# Reshaping a nanobody against an ArsR/SmtB family regulator

The starting design is a nanobody (VHH) that sits against a largely helical surface of its target, a metalloregulator ArsR/SmtB family transcription factor from Actinomycetes. Every structure here is computed, and every verdict on binding is a prediction from the modelled interface, not a measurement.

Target sequence: MDADSRCGRHVESPYVELAVEVFSMLADATRVRIVLALADGELAVNDLAERVGKSPAAVSQHLAKLRLARVVSTRQEGTRVFYRLMNEHARQLVADAIFQAEHQLGGTPAHHHGEASDADRTA

Starting nanobody: QVQLVESGGGLVQAGGSLRLSCAASGSISGAFKMGWYRQAPGKQRELVAAIYLGGSTLYADSVKGRFTLSRDNAKNTVYLQMNSLKPEDTAVYYCNVLIYKDYWGQGTQVTVSS

In silico complex, binder last:
Amino acid sequence: MDADSRCGRHVESPYVELAVEVFSMLADATRVRIVLALADGELAVNDLAERVGKSPAAVSQHLAKLRLARVVSTRQEGTRVFYRLMNEHARQLVADAIFQAEHQLGGTPAHHHGEASDADRTA
Amino acid sequence: QVQLVESGGGLVQAGGSLRLSCAASGSISGAFKMGWYRQAPGKQRELVAAIYLGGSTLYADSVKGRFTLSRDNAKNTVYLQMNSLKPEDTAVYYCNVLIYKDYWGQGTQVTVSS
């Protein structure tokens, strides 16, 4: 590696591609909602599906992706599988993203959110 | 699952102060956001002040320097100290906590008379 041309002139870190993978995993509304739902502890797929407003099958597919990316882990109790966040980092990334989004809007709530029921938000 | 109870609103003269409180009935230690919004008649609900997981805070430009958000973790309570109140601060103030969804209190009326 040419140290002068690579080390001195551009952004470089051995973790850039890994960071992109983490952001890519969180670049989906359903997966962000899953991270929000797991902030209080572990949940089974059916409970997650109810909270995020999606079918259990759709949530299972998202959970498989999150598990492969090590964002969530599992615990088995009998025939039931419970999901939990692997650590605090996904929670903090989502919180920072929400802060940034609200900061960009100047503190104005996202259009219609304060006036709609939770059922209206599932679409 | 989580109930939010606001208190501290009322009628106050311009230049006066009020302290709003929001007590949560359940754990909010994992909340992504907690704070206050307000809605004046005929207007859209707007953020007044919020604190986010990790400590970042956001204040509406119209209240900076006059309003202070604080929290008491032991009591699961969020406070809004409102100083130098103006008639344009007249609104219903809503406590908001984001856990997996947004929870809202029923609102408390603040009326600032000239």
């Amino acid at each position: 590696m040419d140290a002068d041309s690579r080390c001195g002139r551009h952004v470089e870190s051995p973790y850039v591609e890994l960071a992109v993978e983490v952001f890519s995993m969180l670049a989906d509304a359903t997966r962000v909602r899953i991270v929000l739902a797991l902030a209080d502890g572990e949940l089974a797929v059916n409970d997650l599906a109810e909270r995020v407003g999606k079918s259990p099958a759709a949530v299972s597919q998202h959970l498989a992706k999150l598990r492969l990316a090590r964002v969530v882990s599992t615990r088995q109790e009998g025939t039931r599988v419970f999901y939990r966040l692997m650590n605090e980092h996904a929670r903090q990334l989502v919180a920072d993203a929400i802060f940034q989004a609200e900061h960009q809007l100047g503190g104005t709530p996202a259009h219609h959110h304060g006036e709609a029921s939770d059922a209206d938000r599932t679409a | 699952q989580v109930q939010l109870v606001e208190s501290g609103g009322g009628l106050v003269q311009a230049g006066g102060s009020l302290r709003l409180s929001c007590a949560a009935s359940g754990s909010i230690s994992g909340a992504f956001k907690m704070g206050w919004y307000r809605q004046a008649p005929g207007k859209q609900r707007e953020l007044v002040a919020a604190i986010y997981l990790g400590g970042s805070t956001l204040y509406a430009d119209s209240v900076k320097g006059r309003f202070t958000l604080s929290r008491d973790n032991a009591k699961n309570t969020v406070y809004l100290q409102m100083n130098s109140l103006k008639p344009e601060d007249t609104a219903v103030y809503y406590c908001n906590v984001l856990i997996y969804k947004d929870y809202w209190g029923q609102g408390t009326q603040v009326t600032v008379s000239s």

Residues are numbered sequentially along each chain, not by an antibody scheme.

In the nanobody's CDR1, F32 lies against target L36, A39, R91, V94, A95 and I98, while K33 forms a salt bridge with target E102. In CDR2, Y52 covers target I98 and F99 and hydrogen-bonds to E102. Binder L53 rests on target R91 and A95, with a backbone hydrogen bond to Q92. Binder S56 meets target F99, and binder L58 meets target E102 and H103.

CDR3 places L98 on target I98 and Y100 on target A37 and R51. From the framework, Y37 hydrogen-bonds to target E102, and L47 pairs its backbone with that of target G107.

## Round 1: F32T

The CDR1 substitution F32T ranks higher than the starting design and is carried forward. Of the phenylalanine's broad contacts, threonine keeps only target L36 and A95. The nanobody shifts, and its L98 leaves target I98. Lost contacts do not explain a gain, but the smaller side chain may let the rest of the interface settle more comfortably.

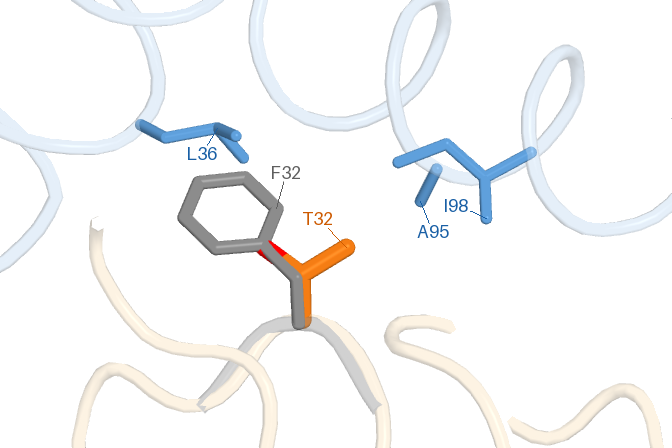
F32T, with the old side chain in gray, the new one in orange, and target L36, A95 and I98 in blue. In every panel, a dashed line is a polar contact in that particular model; some don't hold up in repeat predictions, and the text doesn't count them.

## Round 2: Y59H

Y59H, in CDR2, leaves predicted binding about the same and is not kept. The tyrosine leans on target E115, whereas the histidine finds no lasting partner and the pose moves. That contact near the target's C-terminus seems to contribute little.

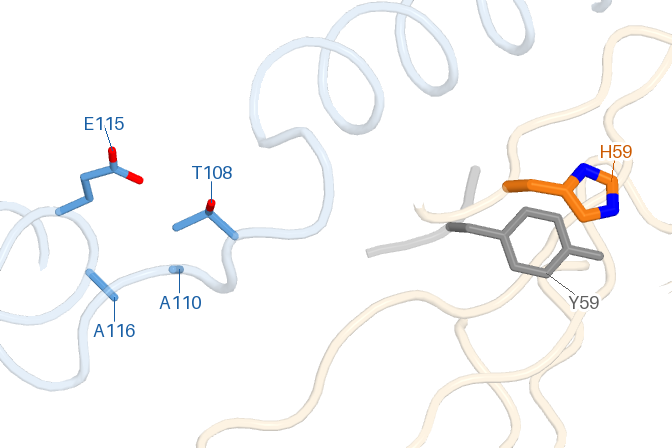
Y59H with target T108, A110, E115 and A116.

## Round 3: L53P

With L53P in CDR2, the modelled interaction gets much weaker, so leucine stays. Proline still touches target R91 and A95 but loses both the packing and the backbone hydrogen bond with Q92. The pose shifts, and binder Y52 stops packing against target E102. Proline has no amide hydrogen and restricts the backbone, either of which could spoil this loop's fit.

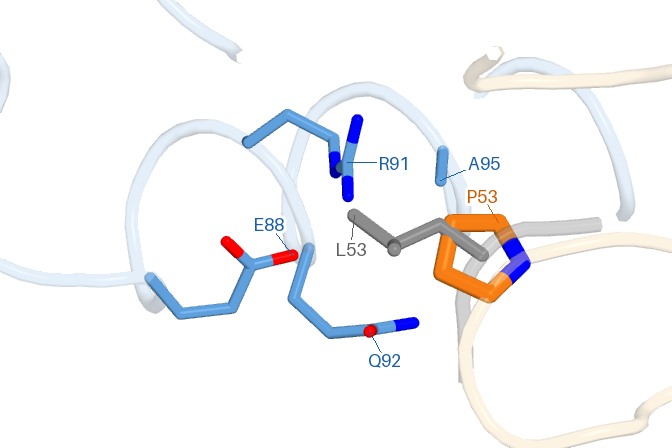
L53P beside target E88, R91, Q92 and A95.

## Round 4: Y52D

Y52D, also in CDR2, makes a far poorer predicted binder and is discarded. The tyrosine lies against target I98, F99 and E102 and hydrogen-bonds to the last. The variant has no reliable pose, so its contacts are unknown. A short, negative aspartate is plausibly a poor match for a hydrophobic patch bordered by glutamate.

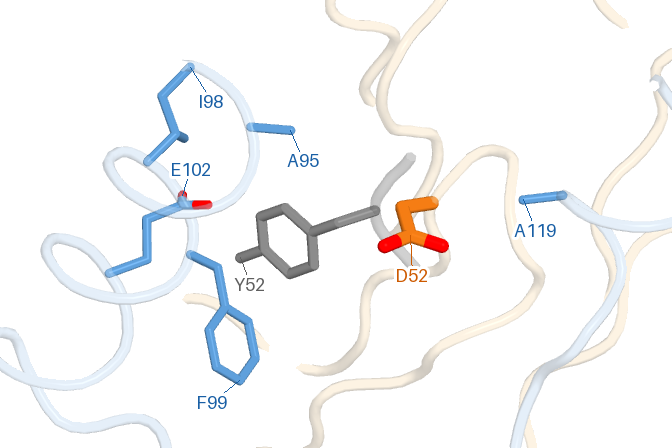
Y52D overlaid on the earlier pose, with target A95, I98, F99 and E102.

## Round 5: G30R and K33R

Together, the CDR1 substitutions G30R and K33R are computed to be favorable, giving a new best design so far. Glycine only grazes the target, but R30 hydrogen-bonds to the backbone of target A39 and forms a salt bridge with target E88. It also makes a backbone hydrogen bond with target R91, although their positive charges lie close.

Binder R33 preserves the lysine's packing and salt bridge with target E102, while binder Y37 loses its hydrogen bond to that glutamate as the pose shifts. The new contacts at position 30 are a tempting explanation, but neither substitution is tested alone.

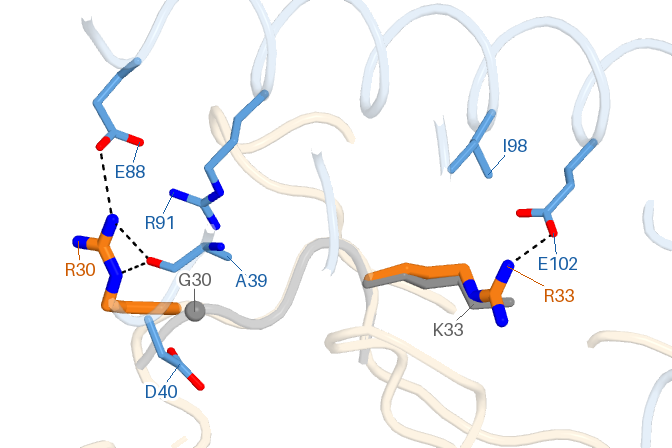
G30R and K33R with target A39, D40, E88, R91, I98 and E102.

## Round 6: I99T

The CDR3 substitution I99T ranks about level with the best design so far and is not adopted. Isoleucine only brushes target L36 and D40, and threonine brushes L36 alone. Binder E46 gains contact with target P109, with no evident benefit. Position 99 appears to be peripheral.

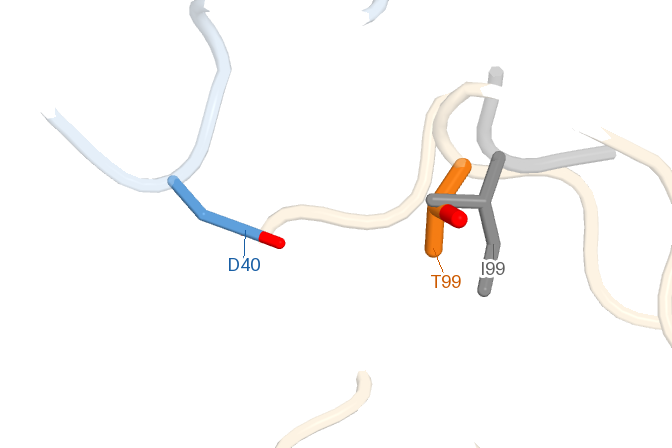
I99T near target D40.

## Round 7: R33Q and I99F

Combining R33Q with I99F is strongly disfavored by the calculation, and both are dropped. The variant cannot be placed with confidence. Glutamine lacks the charge that pairs binder R33 with target E102, and phenylalanine adds bulk where binder I99 skims target L36 and D40. Either change could be responsible.

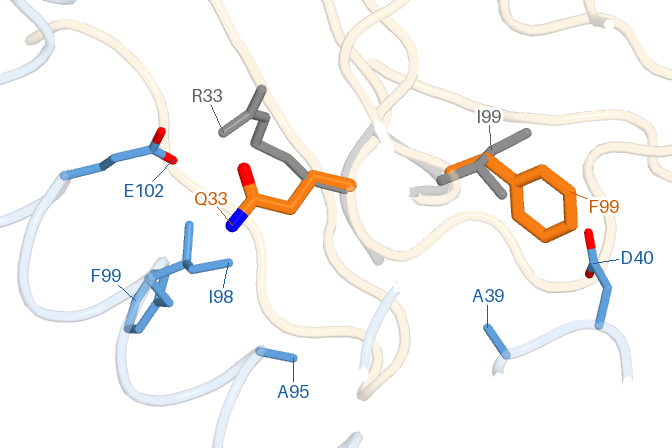
R33Q and I99F overlaid on the earlier pose, with target A39, D40, I98 and E102.

## Round 8: Y52K

Y52K ranks far lower, so tyrosine remains. A lysine might seem a natural partner for target E102, yet no dependable pose emerges. The likely lesson is that a complementary charge cannot replace a ring that both covers target I98 and F99 and presents a hydroxyl to the glutamate.

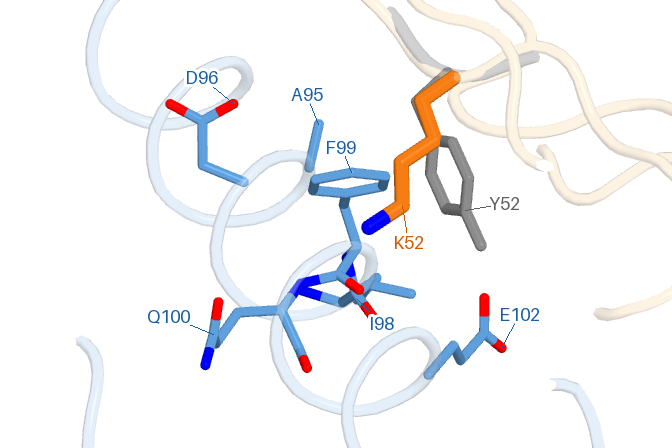
Y52K overlaid on the earlier pose, with target D96, I98, F99 and E102.

## Round 9: R30L and Y52W

The variant carrying R30L and Y52W is a much poorer predicted binder and is set aside. Its placement is uncertain. Leucine cannot reproduce the arginine's salt bridge with target E88, while tryptophan brings a larger ring to target I98 and F99 and has no hydroxyl for E102. The two effects cannot be separated.

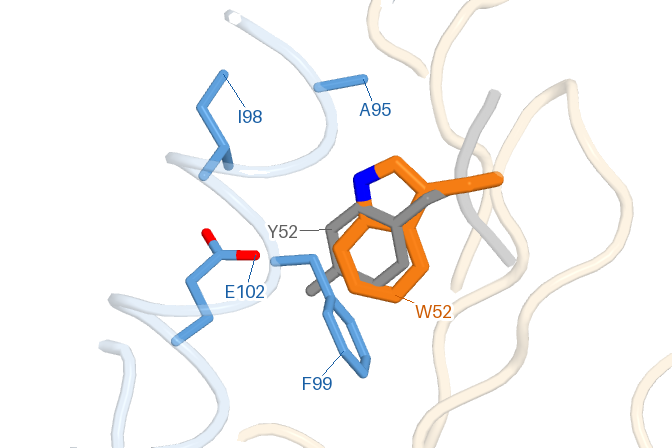
Y52W overlaid on the earlier pose, with target A95, I98, F99 and E102.

## Round 10: L53P and T57D

Pairing L53P with T57D in CDR2 makes the modelled interaction far weaker, and neither is kept. There is no trustworthy pose to inspect. Proline alone already loses the hydrogen bond with target Q92 in round 3, so it may be enough to explain this result. The effect of aspartate, where binder T57 scarcely reaches target F99, is unknown.

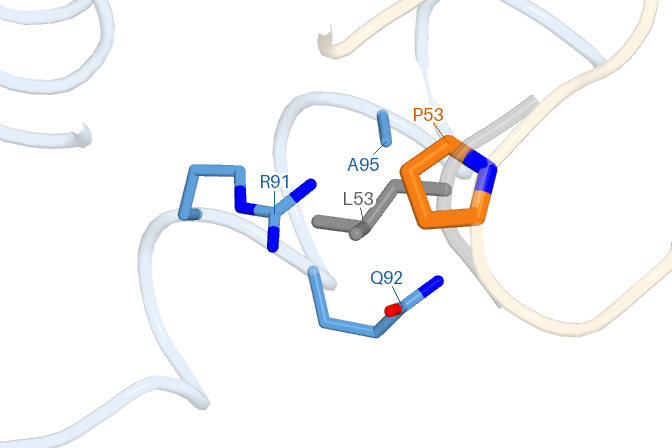
L53P with target R91, Q92 and A95.

## Round 11: R30K and L53G

R30K with L53G is computed to be highly unfavorable, and the pair is rejected. Lysine keeps the salt bridge with target E88 and rests on A39 and D40, but the arginine's hydrogen bonds to target A39 and R91 disappear. Glycine hardly reaches target R91 and A95 and loses the hydrogen bond with Q92. Both sites give something up, so both may contribute.

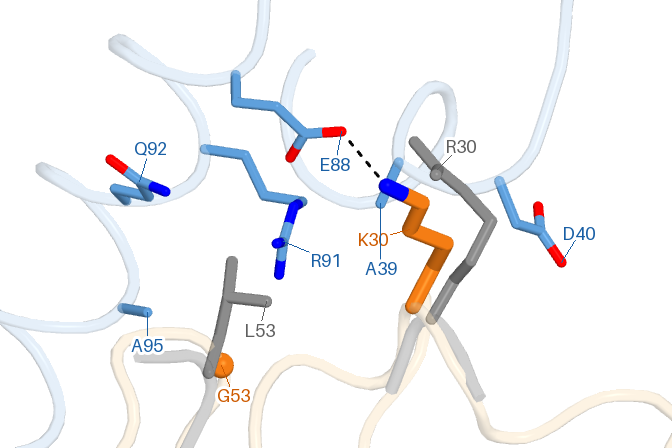
R30K and L53G with target A39, D40, E88, R91, Q92 and A95.

## Round 12: Y52F

Y52F ranks far below the best design so far and is not retained. Phenylalanine keeps the ring that covers target I98 and F99 and removes only the hydroxyl, yet the variant has no convincing pose. This is the clearest hint that the hydrogen bond to target E102 matters.

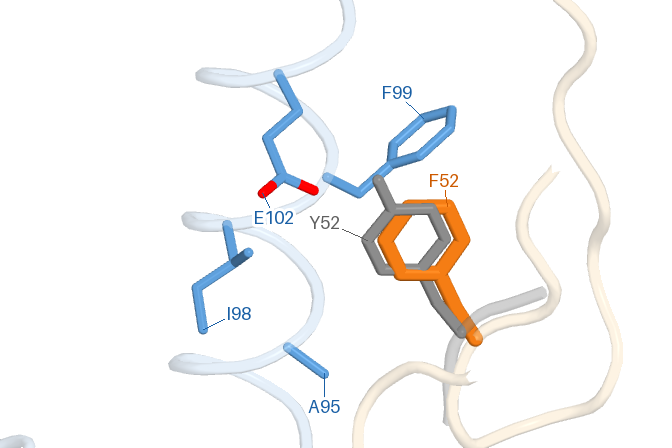
Y52F overlaid on the earlier pose, with target A95, I98, F99 and E102.

## Round 13: T32N and I99T

The calculation strongly disfavors T32N combined with I99T, so neither goes forward. In a shifted pose, asparagine keeps contact with target L36 and gains a hydrogen bond to R91 but leaves A95. Binder T99 only grazes target L36. Since I99T alone changes little, T32N is the likelier cause, perhaps because threonine's methyl group suits this nonpolar spot better than an amide does.

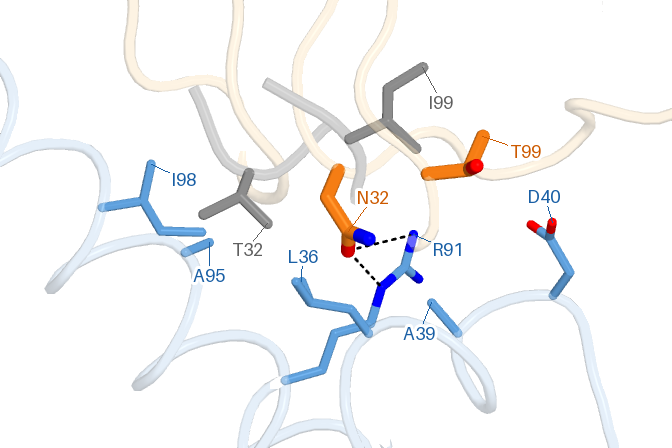
T32N and I99T with target L36, D40, R91 and A95.

## Round 14: Y52V

Y52V gives a far poorer predicted binder and is discarded. No reliable pose shows what the valine does. Although hydrophobic, it is probably too short to cover target I98 and F99 as tyrosine does, and its side chain cannot hydrogen-bond to E102.

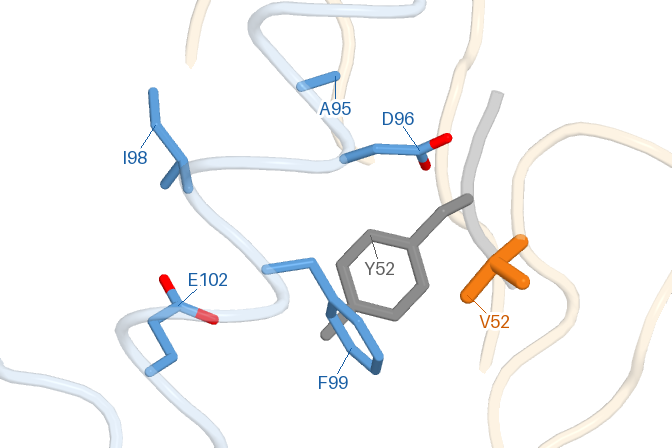
Y52V with target A95, D96, I98, F99 and E102.

## Round 15: L53Y

With L53Y the design ranks lower, and leucine stays. Tyrosine preserves the packing on target R91 and Q92 and the backbone hydrogen bond with Q92. It adds a hydrogen bond to target E88 but loses A95. The preserved contacts may explain why the drop is milder than with proline, while the new polar bond apparently cannot make up for leucine's fit.

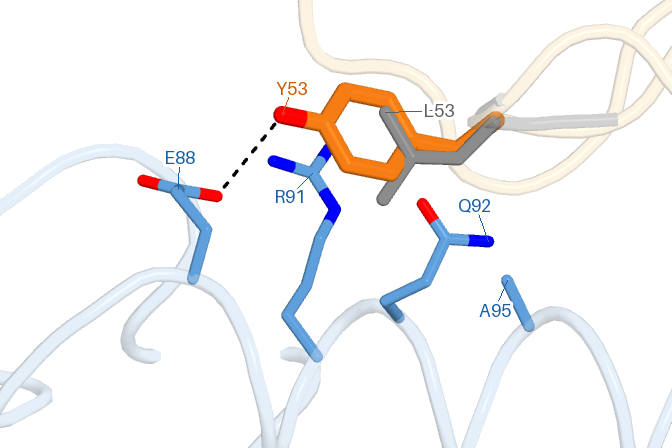
L53Y with target E88, R91, Q92 and A95.

## Round 16: T57L and L58N

With T57L and L58N in CDR2, the modelled interaction gets stronger, and both join the best design so far. Binder position 57 only skims target F99 before and after. At position 58, leucine's packing on target E102 and H103 gives way to asparagine's packing on F99 and H103, plus a hydrogen bond to H103. An amide is a plausible partner for histidine, though neither substitution is isolated.

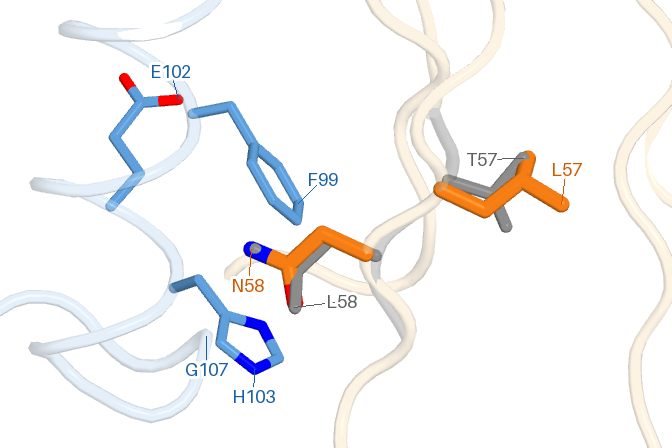
T57L and L58N with target F99, E102, H103 and G107.

## Round 17: Y52Q and N58A

Y52Q together with N58A ranks much lower, and both are dropped. The variant's position on the target is uncertain. Glutamine removes the ring lying on target I98 and F99, and alanine removes the amide beside target H103. Earlier results at binder position 52 suggest that Y52Q could suffice, leaving the cost of N58A unknown.

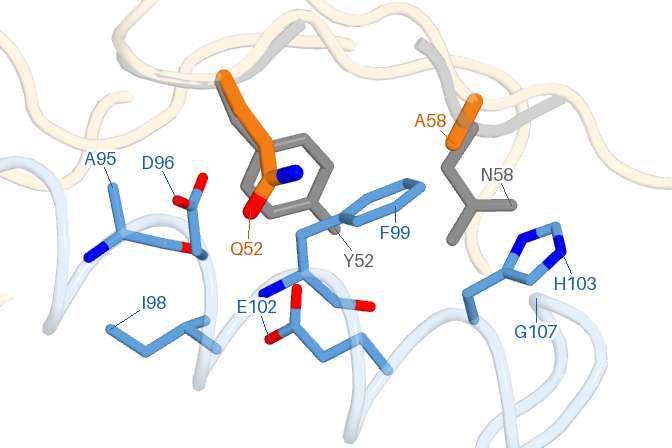
Y52Q and N58A overlaid on the earlier pose, with target I98, F99, E102 and H103.

## Round 18: I99R

I99R makes no appreciable difference to predicted binding, so isoleucine remains. Arginine replaces glancing contacts with target L36 and D40 by a salt bridge to D40. At the edge of an interface, such a pair may gain little more than it costs to pull the charges away from water.

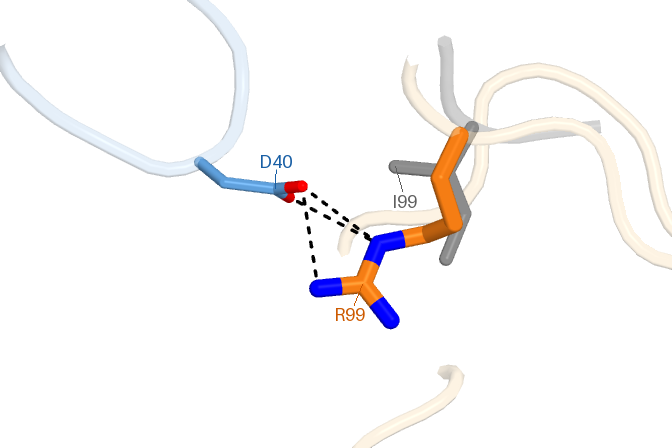
I99R near target D40.

## Round 19: L53E

L53E is computed to be very unfavorable and is not kept. Leucine lies across target R91, Q92 and A95, whereas the glutamate variant cannot be placed reliably. Despite the positive charge of target R91, this site seems to prefer nonpolar packing, and nearby target E88 could repel an acid.

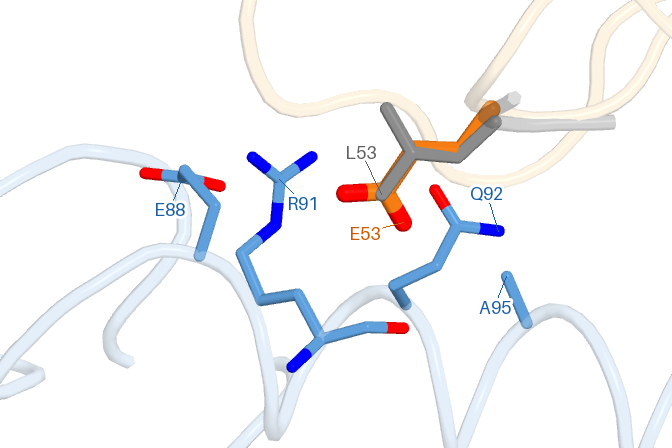
L53E overlaid on the earlier pose, with target E88, R91, Q92 and A95.

## The resulting design

The best design overall comes from round 16 and carries G30R, F32T, K33R, T57L and L58N. It is a far better predicted binder than the starting nanobody, and its interface is modelled with confidence.

Final nanobody: QVQLVESGGGLVQAGGSLRLSCAASGSISRATRMGWYRQAPGKQRELVAAIYLGGSLNYADSVKGRFTLSRDNAKNTVYLQMNSLKPEDTAVYYCNVLIYKDYWGQGTQVTVSS

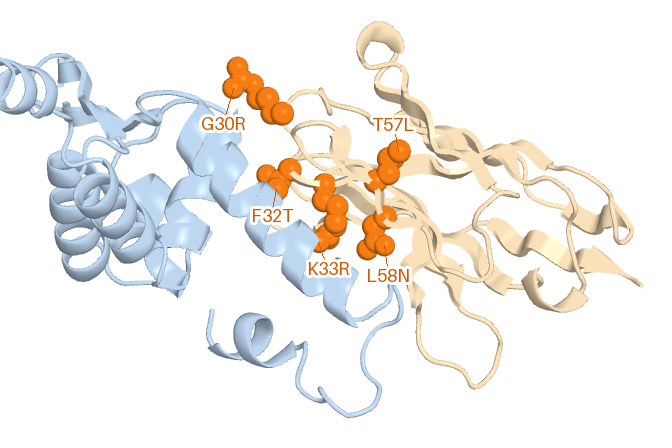
The whole final complex, with the target in pale blue, the binder in pale orange, and side chains that differ from the start as orange spheres.

## What this target wants from a binder

The predictions favor a CDR2 fitted closely to the target helix running from R91 to H103. Binder position 52 calls for tyrosine, with its ring on target I98 and F99 and its hydroxyl available to E102. Position 53 does best with leucine, which spans target R91, Q92 and A95 while keeping a backbone hydrogen bond. Asparagine at 58, introduced with leucine at 57, adds a hydrogen bond to target H103.

In CDR1, the calculation prefers a small threonine at 32, against target L36 and A95, and the pair of arginines at 30 and 33. Binder R33 forms a salt bridge with target E102. Binder R30 hydrogen-bonds to target A39 and R91, although its earlier salt bridge with E88 is not among the final contacts. In CDR3, Y100 still rests on target A37 and R51, but its importance is untested.

The predictions argue against replacing binder Y52, even with phenylalanine, against proline, glutamate or tyrosine at 53, and probably against asparagine at 32. The single substitutions at binder positions 59 and 99 change little. An added hydrogen bond or salt bridge does not by itself ensure better predicted binding, especially when it comes at the expense of packing on target A95.